# Binding a PadR-family regulator with a helical minibinder

The binder covers a mixed surface of its target, a PadR-family transcriptional regulator. Helices present aromatic and polar side chains, while neighboring strands and loops add a largely charged rim. The binder, 65 residues long, lays two helices across this surface.

Target sequence: MPTAKPDLLHGTLDLLILRALALGALHGWAVSKRIQEMSRDVLRVNQGSLYPALYRLEDRGWITGDDGTSPEGRRIKLYRLTAAGRRQLTQEVAAWRLFSGAVENVLGTT

Starting binder: SAQAAREFRQFQQDFKDQGAISRQQLIDAGASDAEIRKFIRRYRAYYEEAKRDHEDYVAEEARRQ

Predicted starting complex, target first:
Amino acid sequence: MPTAKPDLLHGTLDLLILRALALGALHGWAVSKRIQEMSRDVLRVNQGSLYPALYRLEDRGWITGDDGTSPEGRRIKLYRLTAAGRRQLTQEVAAWRLFSGAVENVLGTT
Amino acid sequence: SAQAAREFRQFQQDFKDQGAISRQQLIDAGASDAEIRKFIRRYRAYYEEAKRDHEDYVAEEARRQ
């Protein structure tokens, strides 16, 4: 059983990856940087979890990875959302908003 | 940069730690020796991909100057 941060991290890495890729294709390291930037450096992505998650999402058909060559000539893999991935992102955002809203109601936060 | 090097070193440690956890989970679930060897090969490939991505990210930052 994961003991990381609350359900947010346990259930949200996939959501964050899909969201980071919504703006365009990125290789894995850039995905992690995008998540950090979008969260204003609040979220830290464990890279040992990130890359397996990318392959898991690719296996599910929500993202595709294409081999490419960097301007430096290095082999890189660029990930992008599929149509199914965009639909999944919509569902994950809705689920998160329902959950977080419920928590906020319990806490009485304004 | 010094920050990029620090981030890469933290990545190396995180990758090692998570890899050990994931391997143990497979063992506990009764994975065969072949399945464990396949995981190790795949996990090493993940690491090599991350290393290349980091090198590209650093080079890309330098080009924008």

All structures here are computed, and every effect on binding is a prediction rather than a measurement. Each design makes one substitution in the working design, meaning the best sequence so far, and only an improvement is carried forward.

## Helix 2 along the rim and beside target Trp29

A59E replaces an alanine on binder helix 2 that only grazes target Glu72 and Arg74. With this substitution, predicted affinity stays about where it was. The glutamate forms a salt bridge with Arg74 but also lies against Glu72, so attraction and repulsion may cancel.

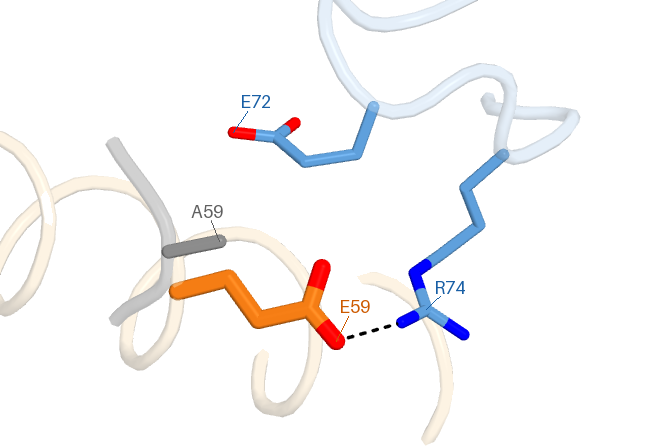
A59E beside target Glu72 and Arg74, with the old side chain gray, the new one orange and target residues blue. Here and below, any dashes link polar atoms that lie close in one sampled model; some don't hold up in repeat predictions, and the text doesn't count them.

Binder His54 rests against target Trp29. Variant H54I, modeled against the target, shows essentially no change in affinity. Isoleucine also rests on the tryptophan, suggesting that a nonpolar side chain serves about as well as the histidine ring.

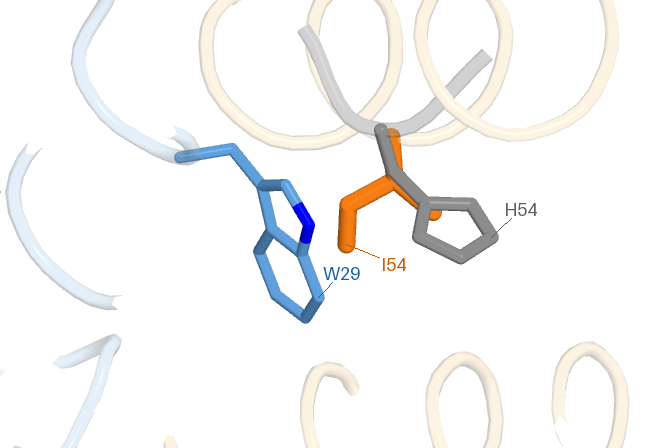
H54I beside target Trp29.

R52E reverses the charge of binder Arg52, which hydrogen-bonds to the backbone of target Arg75. The sequence containing it is predicted to bind about as tightly as before. Glutamate merely brushes target Arg74 and Arg75, so the lost bond probably contributes little.

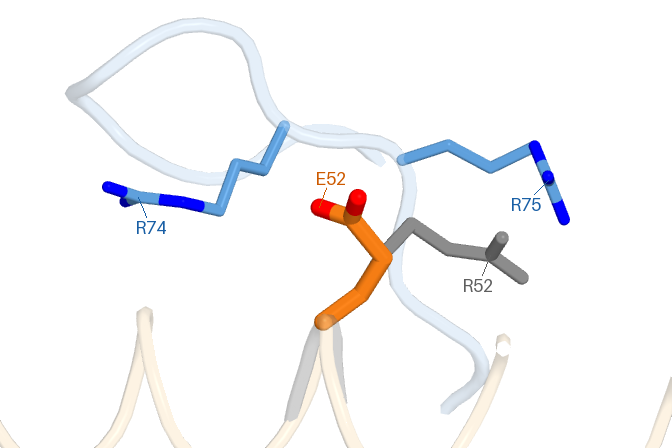
R52E near target Arg74 and Arg75.

## Polar contacts across the site

Binder Glu49 lies against target Tyr51, Tyr55 and Lys77 and hydrogen-bonds to Tyr55 and Tyr79. E49V is expected to render the binder far less potent at binding than the working design. Valine keeps only the Lys77 contact, presumably because it is short and cannot accept hydrogen bonds from tyrosine hydroxyls.

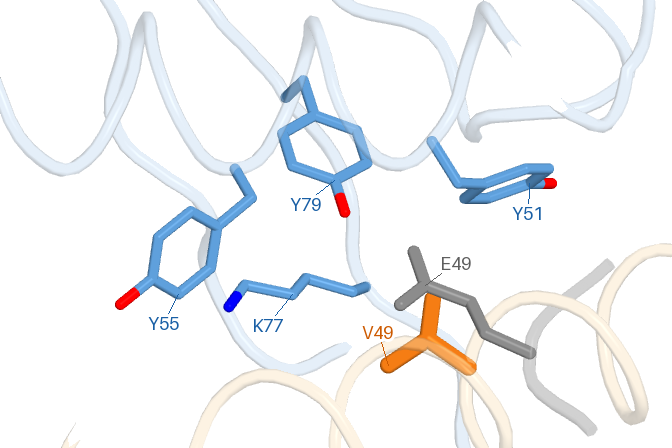
E49V among target Tyr51, Tyr55, Lys77 and Tyr79.

On helix 1, binder Gln18 touches target Gly48 and hydrogen-bonds to Ser49. Set against the working design, the Q18K variant has inferior predicted binding. Lysine still touches Gly48 but loses the bond, so a neutral amide may suit this uncharged spot better.

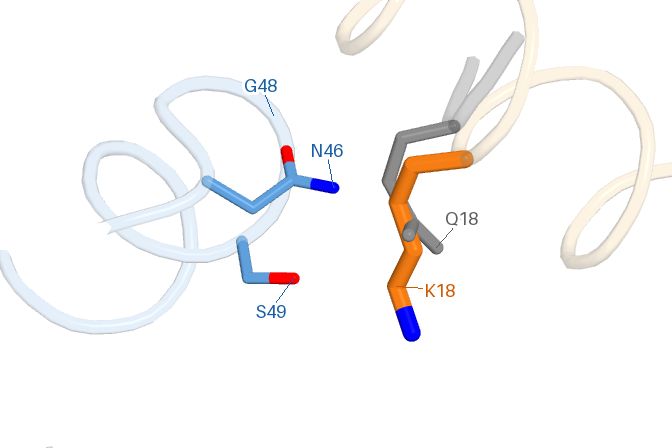
Q18K near target Asn46, Gly48 and Ser49.

E49Q puts an amide in place of the binder carboxylate that bonds to target Tyr55 and Tyr79. In that event, affinity is expected to fall steeply. Glutamine, like valine, retains only target Lys77. Since it nearly matches glutamate in size, the position probably needs the charged group, a stronger hydrogen-bond acceptor that also complements the nearby lysine.

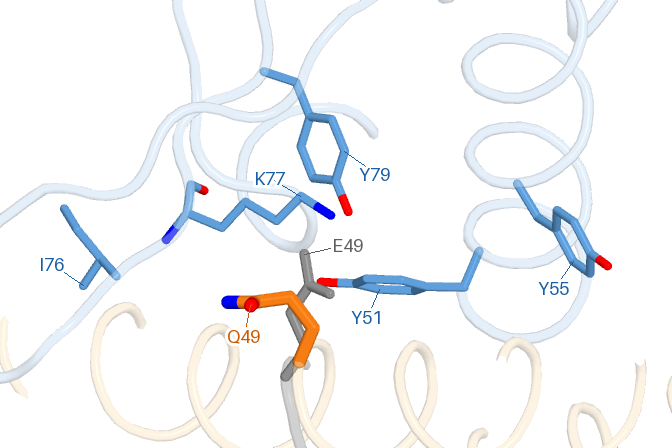
E49Q among target Tyr51, Tyr55, Lys77 and Tyr79.

Near the end of helix 2, binder Arg63 touches target Pro71 and forms a salt bridge with Glu72. Variant R63Y shows no appreciable change in computed affinity. Tyrosine makes no lasting contact, which suggests that this peripheral salt bridge is worth little, as is common where water competes for the charges.

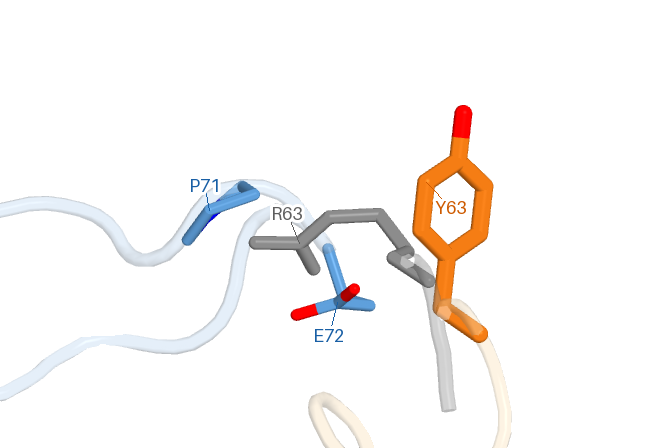
R63Y near target Pro71 and Glu72.

## The patch around target His27, Trp29 and Tyr51

D53E lengthens binder Asp53, which nestles among target His27, Trp29 and Tyr51 and hydrogen-bonds to Tyr51 and the Gly28 backbone. The resulting sequence is predicted to bind much more loosely. No reliable bound arrangement emerges, but with the charge unchanged, the extra methylene is the likely problem.

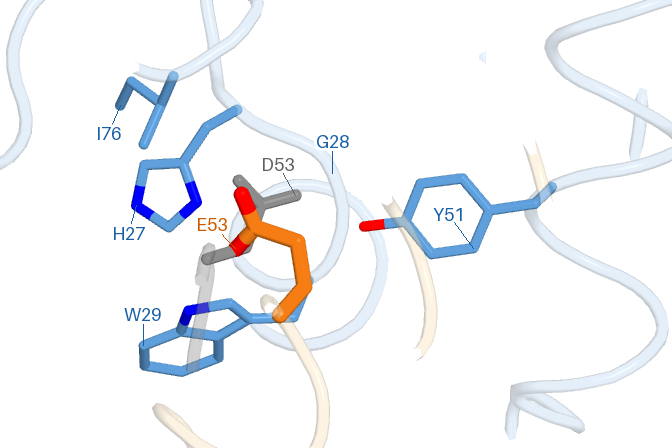
D53E among target His27, Gly28, Trp29 and Tyr51.

D53S puts a small, neutral hydroxyl side chain in the same niche. It is expected to make the binder less potent at binding. Serine touches target Trp29 and hydrogen-bonds to His27 and the backbone of Gly28 and Trp29, but loses Tyr51. The new bonds apparently do not make up for the carboxylate.

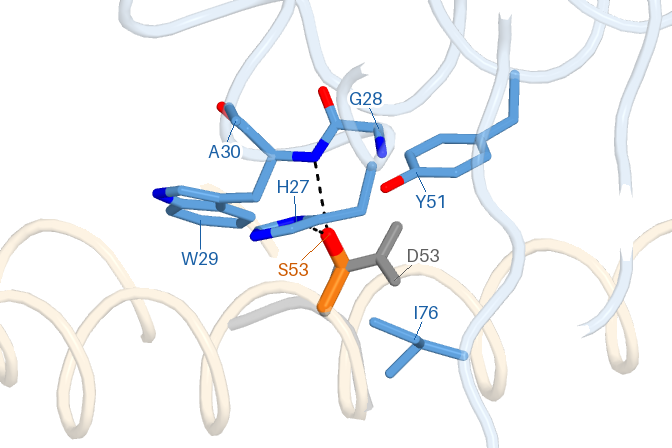
D53S among target His27, Gly28, Trp29 and Tyr51.

D53L trades that hydrogen-bonded aspartate for a hydrocarbon of similar shape. Compared with the working design, its computed binding is far inferior. Its placement is uncertain, though leucine would plausibly leave the target's Gly28 backbone and Tyr51 hydroxyl without a partner.

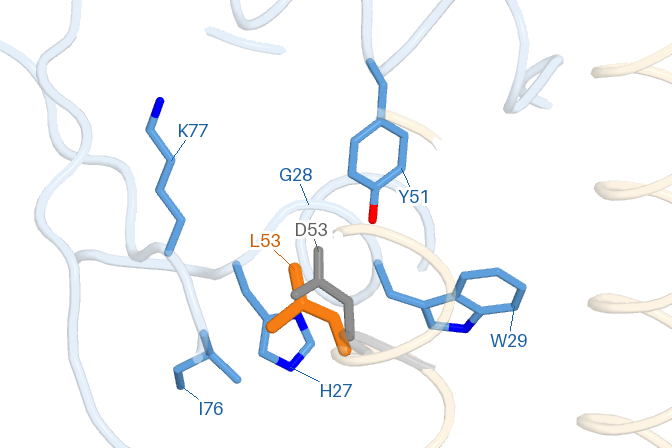
D53L laid onto the earlier design's pose, among target His27, Gly28, Trp29 and Tyr51.

One helical turn along, binder Tyr57 lies against target His27, Trp29 and Lys33. In the event of Y57K, predicted affinity drops sharply. The new contacts cannot be assigned with confidence. Losing an aromatic face and bringing positive charge toward Lys33 could both contribute.

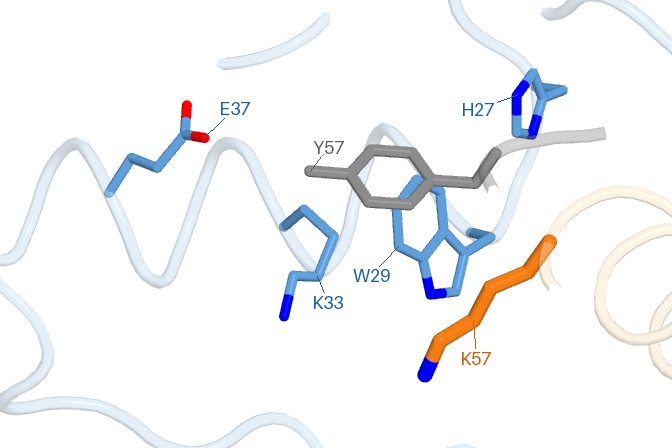
Y57K near target His27, Trp29, Lys33 and Glu37.

D53T places threonine where the binder's aspartate bonds to target Gly28 and Tyr51. Modeled against the target, this variant shows a large loss in affinity. It has no dependable docked geometry. Because serine costs less, threonine's extra methyl may crowd the niche or strain the helix.

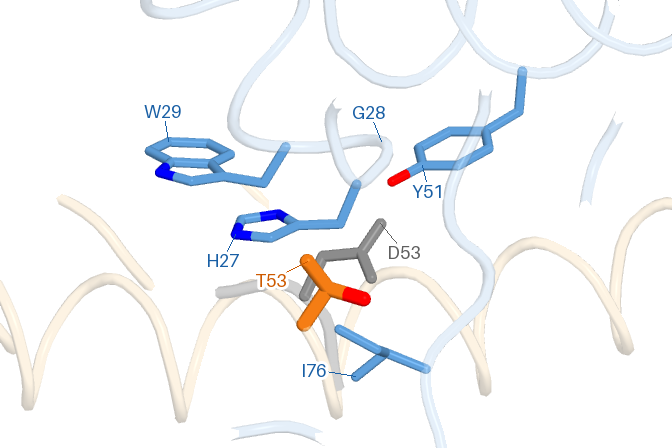
D53T among target His27, Gly28, Trp29 and Tyr51.

## Around target Asn46, Gly48 and Tyr51

Y43S shortens binder Tyr43, which reaches from helix 2 to hydrogen-bond with the backbone of target Gly48. This sequence is predicted to bind far more loosely. Serine makes no persistent contact, and binder Phe15 and Gln18 also lose touch with Gly48, although binder Arg42 gains a salt bridge to target Asp59. The tyrosine ring probably both delivers the hydroxyl and helps position helix 1.

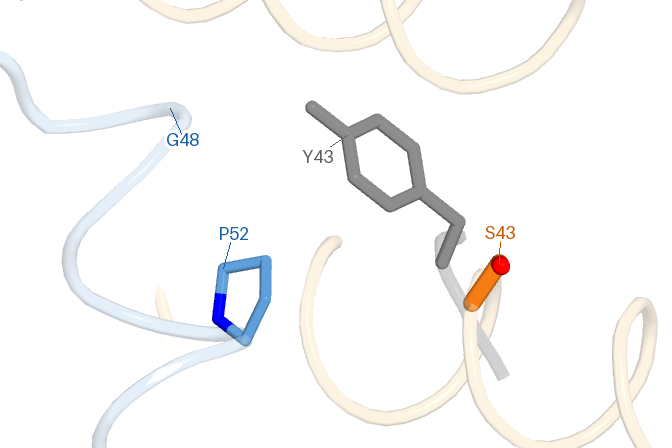
Y43S near target Gly48 and Pro52.

Binder Ala50 sets its methyl against target Tyr51. A50W is expected to leave the binder much less potent at binding. Modeling gives no trustworthy complex, and the simplest inference is that an indole cannot fit where the helix approaches the target so closely.

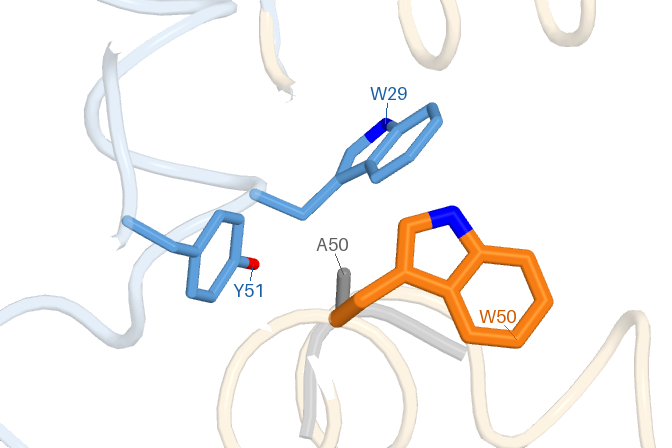
A50W laid onto the earlier design's pose, beside target Trp29 and Tyr51.

On helix 1, binder Phe15 covers target Gln47 and Gly48. The F15I variant, set against the working design, is predicted to be inferior in binding. Isoleucine keeps only Gly48, and binder Tyr43 loses its bond to that residue's backbone. A broad, flat ring seems to fill this space better than a branched chain.

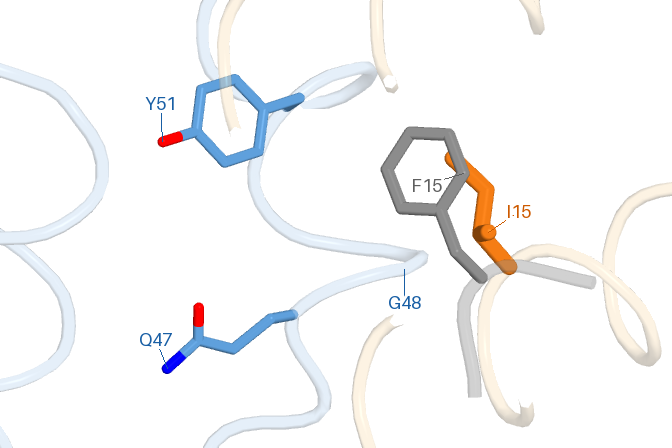
F15I near target Gln47, Gly48 and Tyr51.

D53F brings a phenyl ring to where the binder's aspartate meets target His27, Trp29 and Tyr51. With this substitution, affinity is expected to decrease greatly. The bound geometry is unresolved. Despite its aromatic neighbors, phenylalanine is probably too bulky, and it cannot replace the hydrogen bonds.

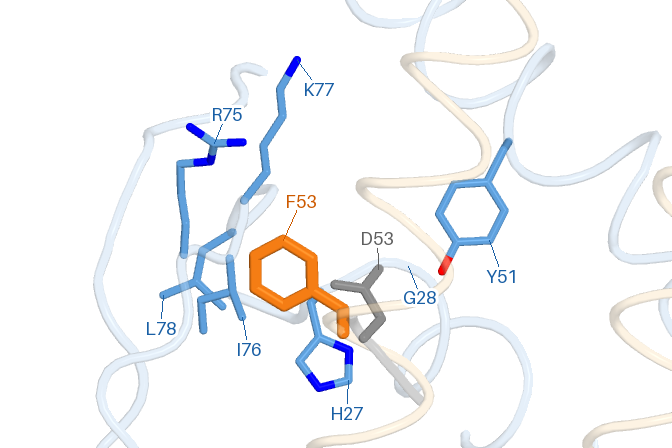
D53F laid onto the earlier design's pose, near target His27, Gly28, Tyr51 and Ile76.

Binder Asp14, on helix 1, touches target Asn46. Variant D14N shows a large loss in computed affinity. It yields no reliable placement, and the modest original contact does not explain so large an effect, though the negative charge may matter.

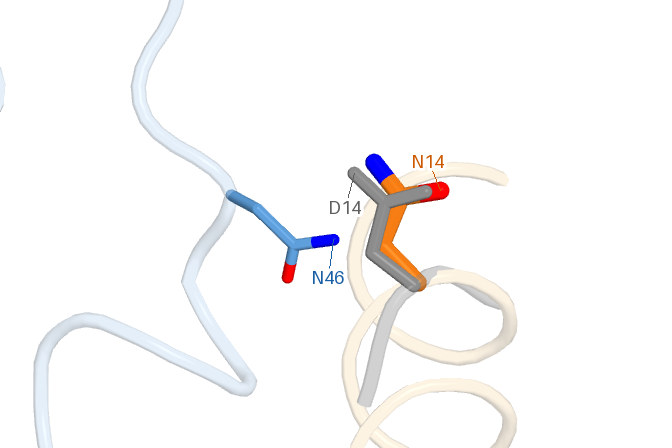
D14N laid onto the earlier design's pose, beside target Asn46.

## The edges near target Ser70 and Pro52

D56Q alters binder Asp56, which hydrogen-bonds to target His27 and touches Ile76. The sequence containing it is predicted to bind more tightly and becomes the working design. Glutamine keeps Ile76, lies against target Ser70, and hydrogen-bonds to Ser70 and Glu72, while binder Glu60 takes over the bond to His27. The likely advantage is a longer, neutral side chain that can donate a hydrogen bond to an acidic partner.

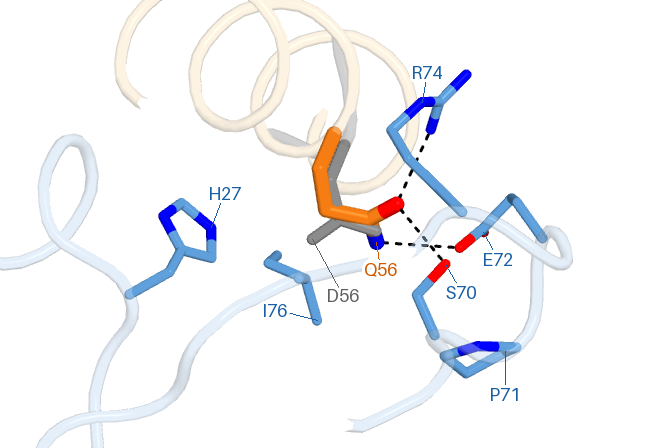
D56Q among target His27, Ser70, Glu72, Arg74 and Ile76.

S22Y, added to the design carrying Gln56, enlarges a helix 1 serine that has no regular contact with the target. It is expected to render the binder more potent at binding, and it is kept. Tyrosine reaches target Pro52, while binder Gln18 now touches target Ser49 without hydrogen-bonding to it. Aromatic rings stack well on proline, which may outweigh the lost bond.

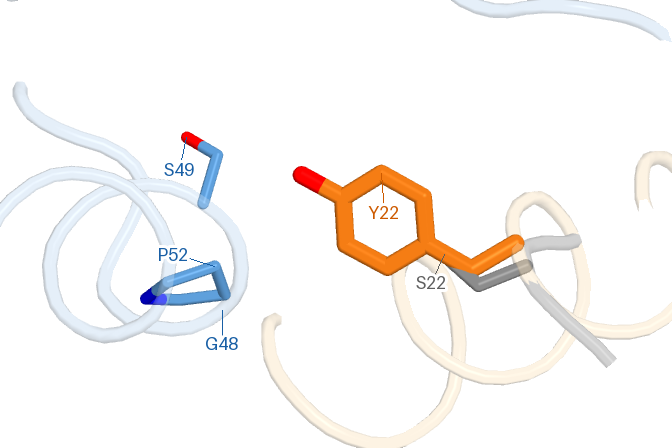
S22Y near target Gly48, Ser49 and Pro52.

## The interface as a whole

The best design of the series carries D56Q and S22Y. Its predicted binding is far better than that of the starting binder, and its interface is modeled with confidence.

Final binder: SAQAAREFRQFQQDFKDQGAIYRQQLIDAGASDAEIRKFIRRYRAYYEEAKRDHEQYVAEEARRQ

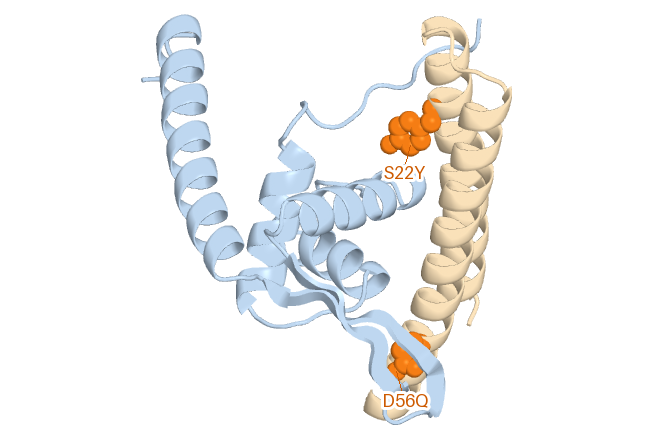
The final complex, with the target pale blue, the binder pale orange and the side chains changed by S22Y and D56Q as orange spheres.

On binder helix 2, the predictions favor precisely fitted carboxylates: Glu49 for target Tyr55 and Tyr79, and Asp53 for target Gly28 and Tyr51. On helix 1 they favor Asp14, whose salt bridge to target Arg44 in the final model may explain its sensitivity. They also favor aromatic binder residues, with Phe15 and Tyr43 over target Gly48, Tyr22 on target Pro52, and Tyr57 against target His27 and Trp29. Binder position 50 does better with a small alanine, and positions 18 and 56 with glutamine.

Binder positions 52, 54, 59 and 63 tolerate the substitutions tried, and making or breaking a salt bridge at 59 or 63 has little predicted effect. The predictions argue against neutralizing Asp14 or Glu49, replacing Asp53 even with glutamate, adding bulk at Ala50, putting lysine at position 18, or stripping the rings from positions 15, 43 and 57.